Side-chain swaps in a nanobody against a GIY-YIG domain-containing protein

The target is a GIY-YIG domain-containing protein: MFYYVYVLQSEKDKKFYVGYTSNLKERIKKYNAGGVKSTQNRRPLKLIYFEGCLNIDDALRREKYLKTTYGKRYIKKRLKNYLIDIF

The starting nanobody, numbered sequentially along its chain: EVQLLESGGGEVQPGGSLRLSCAASGFTLGLIAVSWYRQAPGKQREWVSTINSEDYTKYAESVKGRFTISRDNAKNTLYLQMSSLRAEDTAVYYCARAESNDEEPDDGAEVGVWGQGTLVTVKP

A model of the two together, with the target as the first chain:
Amino acid sequence: MFYYVYVLQSEKDKKFYVGYTSNLKERIKKYNAGGVKSTQNRRPLKLIYFEGCLNIDDALRREKYLKTTYGKRYIKKRLKNYLIDIF
Amino acid sequence: EVQLLESGGGEVQPGGSLRLSCAASGFTLGLIAVSWYRQAPGKQREWVSTINSEDYTKYAESVKGRFTISRDNAKNTLYLQMSSLRAEDTAVYYCARAESNDEEPDDGAEVGVWGQGTLVTVKP
């Protein structure tokens, strides 16, 4: 099965939020229903990027990297055209 | 394949001690929050304790000061050291891996994987 690392963008503050899940659709629904305390006051959150892989440790290590300043800079570069189009 | 296998349960007198173990396979314990839950007969499963990927620990109020959660990364094994056991601690104890790294694992936290459980009986 696939394991997912994803990036959400808050429509309130425009900043990124990185997470991991094995069930992407249900996890995103939980964020926007207010079920995740750390992002409750940053809603709505929009899924803007995800990666999938077949090993959970690879996904978890990737999540850790993407939460860093370097990882978020990588995402901004990776999504340059999308981020330009919405601003 | 991701698996969690609990062991160390048994019968103990009030005031006694047990150490539960949870052997993990298919993932590295230190990368994600892992927890103990318990379910007494006829009751809902309740959260007991968590250790997260940054070694922060948290306990349910009912076990604070009596139970200690720990992790041995070399053995990929989670532990629950239980002391000063009481009759109300009688339950099946479950090891659990979180679904994510961003939830507090009290009520409402999503569990990704459950173990099979190990029975702890504190005799009256």

All structures and effects on binding here are computed rather than measured, and reflect how a structure prediction model judges the interface.

What happens if the binder changes from V to M at position 34, in CDR1? Computed binding stays about the same. Neither side chain makes a lasting contact with the target, and the starting design remains the best design so far.

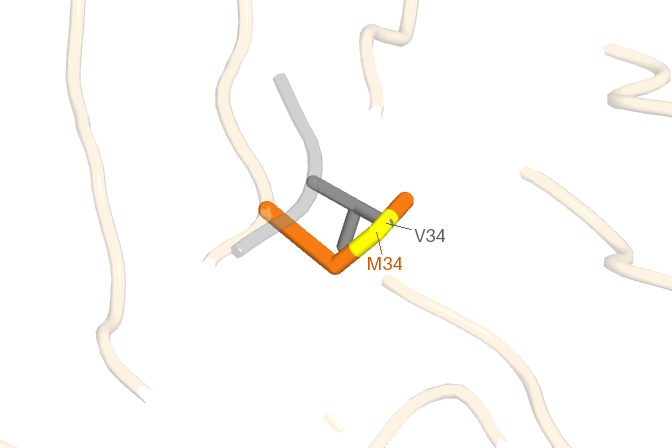
V to M at position 34, with the old side chain gray and the new one orange; target residues, blue in close-ups, are too distant to appear here. In every panel, a dashed line is a polar contact in that particular model; some don't hold up in repeat predictions, and the text doesn't count them.

What if V to M at position 34 is paired with A to S at position 109, in CDR3? Again computed binding holds level. The backbone of S109 gains a hydrogen bond to target K30, and binder N101 settles against target E63, but binder E103 loses its salt bridge to K30. These changes may offset each other, and neither swap is kept.

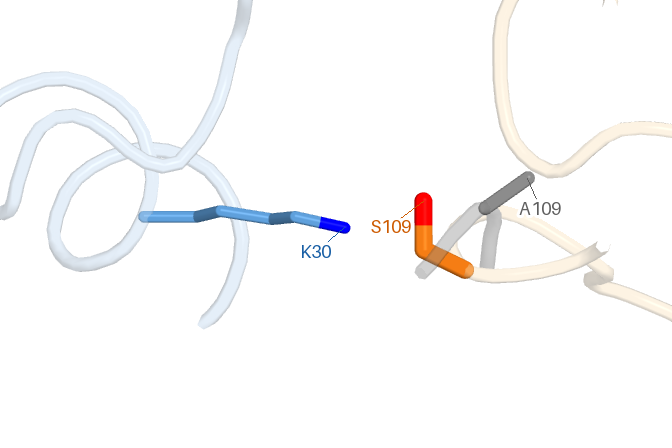
A to S at position 109, with target K30.

How does E to A at position 110, in CDR3, fare? It leaves computed binding essentially unchanged. E110 forms a salt bridge with target R27, whereas alanine only grazes target K30. Binder D102 and E103 also pair with R27, which may make a third acidic partner dispensable. E110 stays.

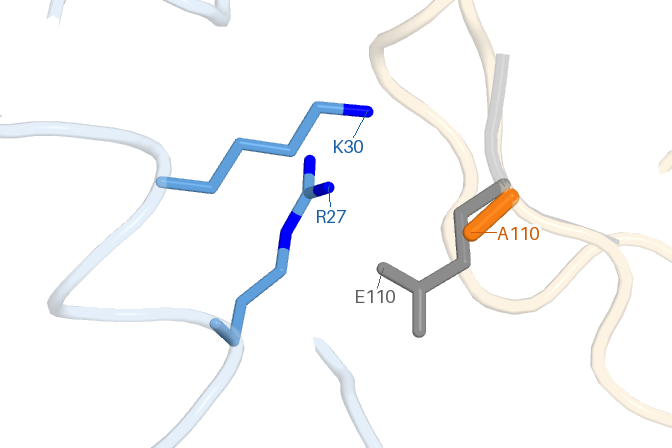
E to A at position 110, with target R27 and K30.

What comes of two CDR3 swaps together, E to I at position 99 and G to A at position 108? Computed binding goes down sharply, and both are discarded. Beforehand, E99 hydrogen-bonds to target T21 and S22, including the S22 backbone, and the G108 backbone bonds to target K30. The variant cannot be placed reliably on the target, so its contacts are unknown. Isoleucine's side chain cannot form hydrogen bonds, which is a plausible cause, but the swap at 108 may share the blame.

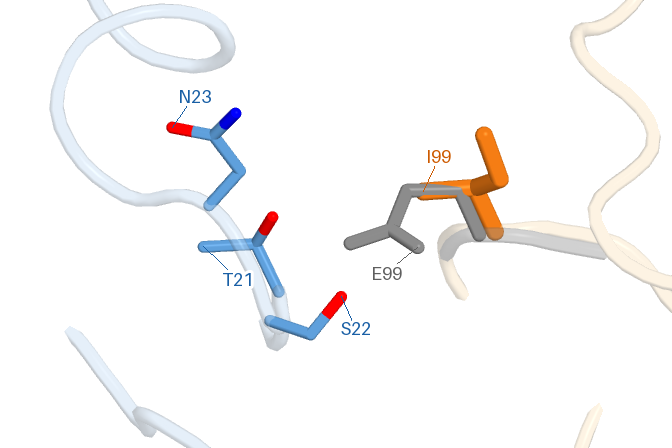
E to I at position 99, with target T21, S22 and N23.

What about S to R at position 53, in CDR2, with G to A at position 112, in CDR3? Computed binding goes up, and this variant becomes the best design so far. S53 has no stable partner, while the long, positive arginine reaches target E63 and forms a salt bridge. Position 112 makes no lasting contact either way. The bridge is the visible gain, although the two swaps are not tested separately.

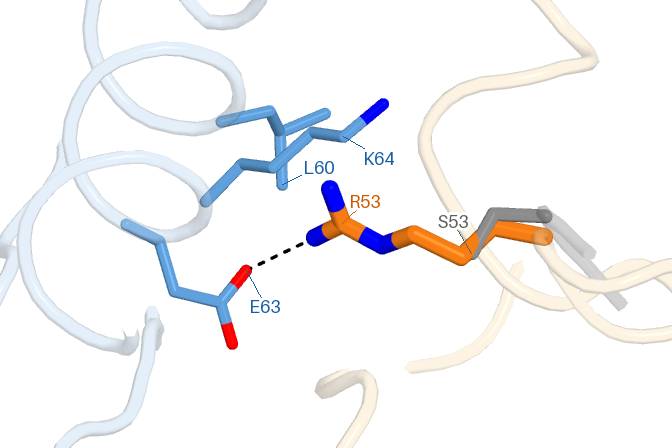
S to R at position 53, with target L60, E63 and K64.

From there, what follows from R to S at position 53 plus G to P at position 108? There is little change in computed binding. The bridge to target E63 disappears, as does the backbone bond from 108 to target K30. Elsewhere in CDR3, E103 gives up its bridges to target R27 and K30, E110 gains one to K30, and D102 meets target V36. Either this rearrangement compensates or R53 contributes little in this setting. The best design so far keeps R53 and G108.

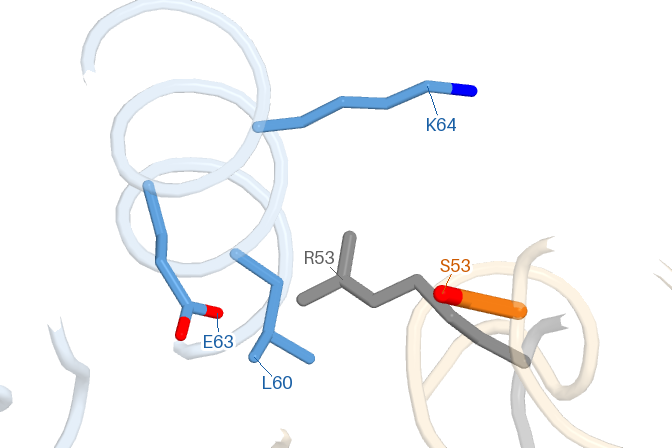
R to S at position 53, with target L60, E63 and K64.

What does P to T at position 105, in CDR3, do? Computed binding goes up, and the swap is carried forward. Proline has no steady hold on the target, but threonine lies against target G35 and K37 and makes a backbone-to-backbone hydrogen bond with G35. Binder E103 leaves target R27 and K30 for a backbone bond with K37, and binder D102 rests on target V36. Proline restricts the backbone and lacks an amide hydrogen, so replacing it probably lets CDR3 pair with this target loop. The gain comes even though binder K58 now sits near the similarly charged target K37.

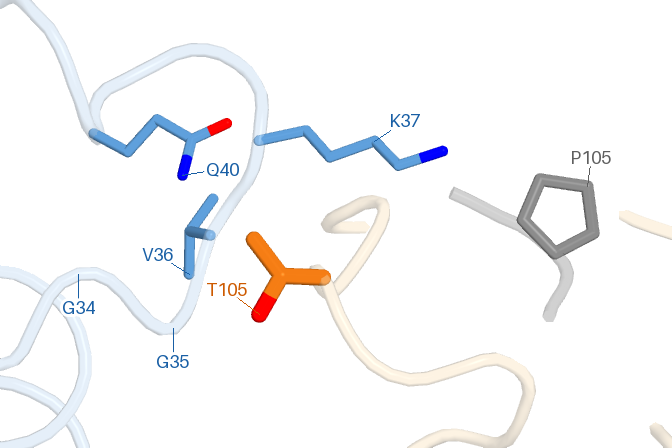
P to T at position 105, with the old binder laid onto the new pose beside target G34, G35, V36, K37 and Q40.

How does the design respond to L to M at position 31, in CDR1, with E to L at position 99? Computed binding goes far down, so neither is kept. L31 touches target D57, L60 and R61, while methionine retains only L60. L99 leans on target N23 but loses the hydrogen bonds to T21 and S22. New contacts from binder F27 and R97 to target I56, and from binder S100 to the target Y20 backbone, do not make up the difference. Both swaps remove contacts, and either could be responsible.

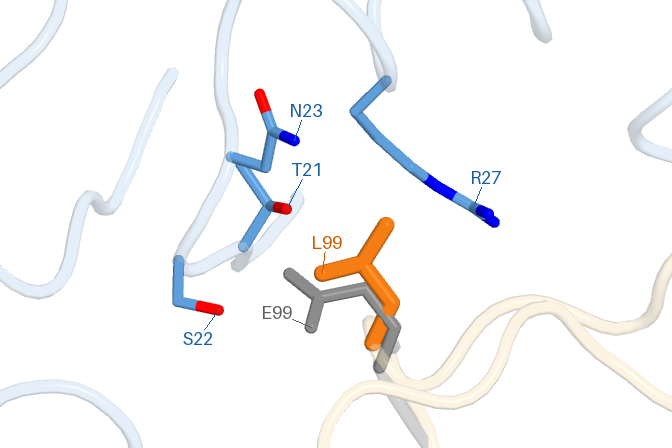
E to L at position 99, with target T21, S22, N23 and R27.

What if V to M at position 34 comes with D to G at position 55, in CDR2? This pair sends computed binding up, and both swaps join the best design so far. Neither position holds a target contact before or after, so the contacts do not explain the gain. The earlier neutral result for M34 points toward G55, but that swap is never tried alone.

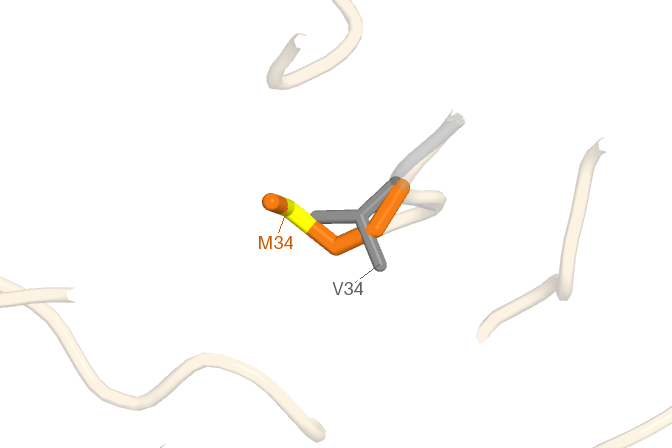
V to M at position 34, with no target residue near enough to draw.

What is the effect of E to K at position 99 alone? Computed binding goes down steeply. Lysine finds a salt bridge with target E26, and binder E110 adds one with target K30, but the hydrogen bonds to target T21 and S22 are gone. This single swap shows that E99 matters in the predictions, and it stays. Its carboxylate probably suits the site by accepting hydrogen bonds, which the side chains of lysine, leucine and isoleucine cannot do.

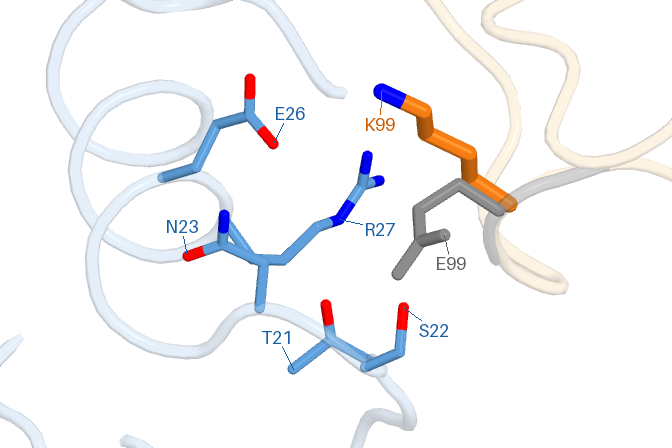
E to K at position 99, with target T21, S22, N23, E26 and R27.

What results from I to M at position 32, in CDR1, together with R to K at position 53? Computed binding goes down by a wide margin, and the variant is set aside. M32 still lies against target Y20 and L60, but neighboring binder L31 loses target D57 and R61. R53 bridges to target E63, bonds to the L60 backbone and touches K64, whereas lysine sustains none of these despite having the same charge. Arginine's broad, branched tip may be needed for those contacts, though the loss cannot be assigned to one swap.

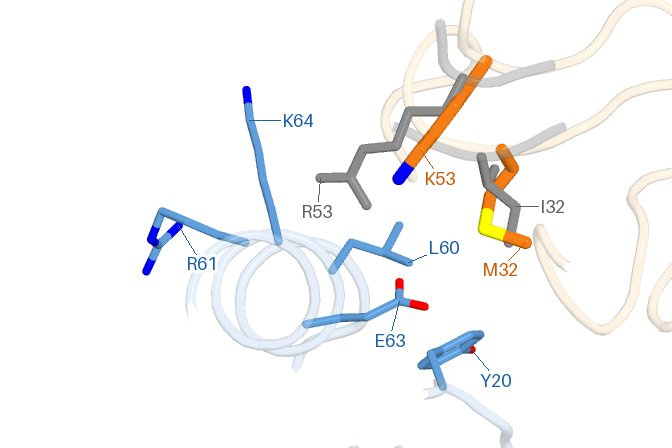
R to K at position 53 and I to M at position 32, with target Y20, L60, R61, E63 and K64.

And E to D at position 110? Computed binding goes down, so E110 is retained. Aspartate keeps the salt bridge to target R27 and adds one to K30, yet binder E103 loses its backbone bond, packing and salt bridge with target K37. Since alanine is tolerated at 110 in the starting design, the likely trouble is that the shorter acid draws CDR3 away from K37.

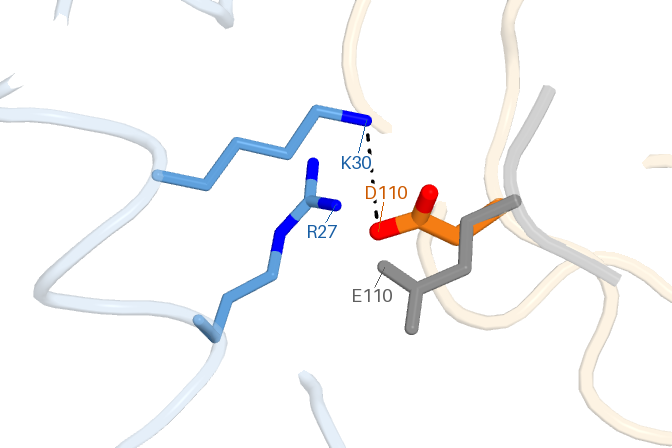
E to D at position 110, with target R27 and K30.

Where does N to M at position 52, in CDR2, lead? Computed binding goes up, making this the best design so far. Neither residue has a persistent target contact. An indirect effect on the loop carrying binder R53 is possible, but the contacts offer no explanation.

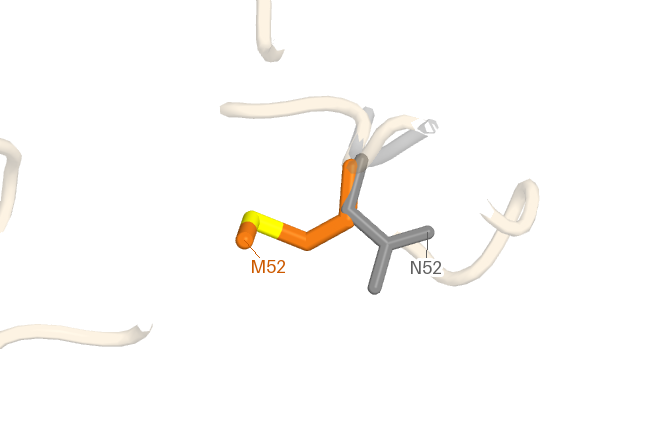
N to M at position 52, with no target residue near enough to draw.

What happens with R to S at position 53 and T to P at position 105 together? Computed binding goes down a long way, and R53 and T105 both stay. Serine loses the links to target L60 and E63, and proline loses those to target G35, V36 and K37. Binder D102 also stops packing against target Y31 and V36, while binder E103 returns to target R27 and K30. The result fits the earlier gain from T105, although the cost of each reversal is not separated.

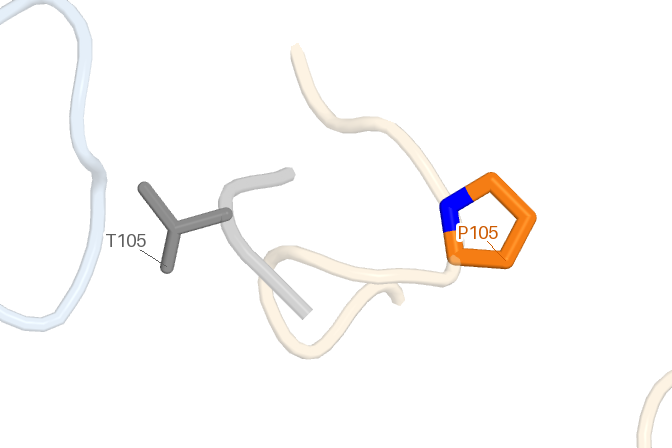
T to P at position 105, with the old binder laid onto the new pose and no target residue near enough to draw.

How does I to F at position 32 turn out? Computed binding goes down heavily, and the swap is dropped. Isoleucine nestles against target Y20 and L60, while the phenylalanine variant has no dependable predicted placement. The rigid ring may be too bulky for this spot, but there are no new contacts to confirm that.

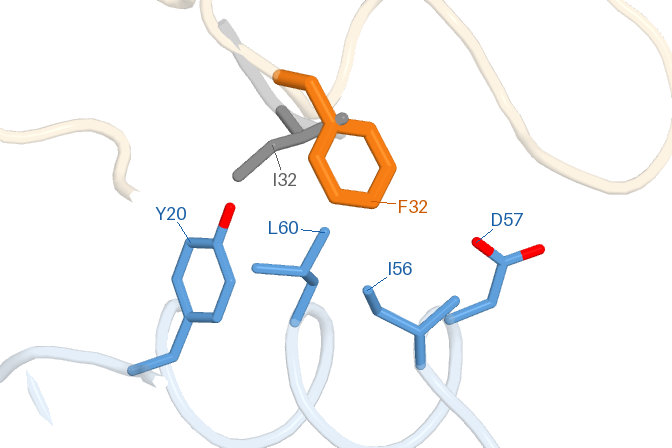
I to F at position 32, with target Y20, I56, D57 and L60.

What does A to S at position 109 do by itself? Computed binding barely moves. Neither residue engages the target consistently in this design, and A109 remains.

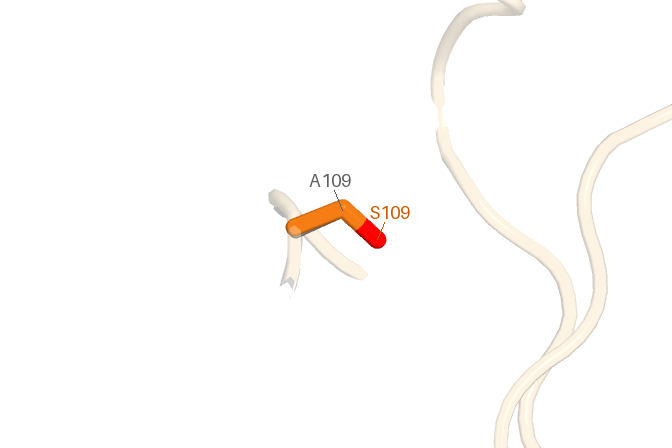
A to S at position 109, with no target residue near enough to draw.

The best design overall is the variant that introduces M52. It carries V to M at position 34, N to M at position 52, S to R at position 53, D to G at position 55, P to T at position 105 and G to A at position 112. Its computed binding is far above that of the start, and its interface is predicted with confidence.

Its sequence is: EVQLLESGGGEVQPGGSLRLSCAASGFTLGLIAMSWYRQAPGKQREWVSTIMREGYTKYAESVKGRFTISRDNAKNTLYLQMSSLRAEDTAVYYCARAESNDEETDDGAEVAVWGQGTLVTVKP

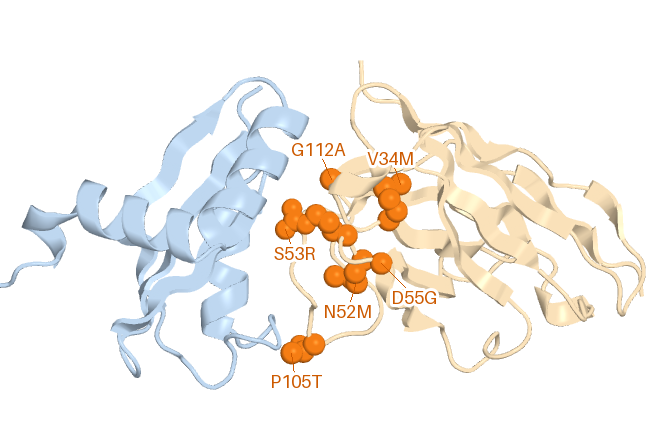
The final complex, with the target pale blue, the binder pale orange and the side chains that differ from the start as orange spheres.

Against this target, the predictions favor an acidic CDR3 rich in hydrogen bonds. Binder position 99 wants glutamate, facing target T21, S22 and N23. Binder D102 engages target Y17, R27, Y31 and V36, and binder E104 pairs with target R27 and K30, though neither position is varied. Threonine at 105, together with binder E103, makes backbone bonds to the target loop from G35 to K37.

Along the target helix from D57 to E63, the favored binder has T28 hydrogen-bonding to D57, aliphatic L31 and I32 around L60, and arginine at 53 reaching E63. Binder M52 and the pairing of M34 with G55 also improve predicted binding without steady contacts. The predictions argue against lysine at 99, phenylalanine at 32, proline at 105 and aspartate at 110. From paired swaps only, they also caution against hydrophobic residues at 99, methionine at 31 or 32, and lysine at 53. They do not favor an extra salt bridge when it costs the hydrogen bonds to target T21, S22 or K37.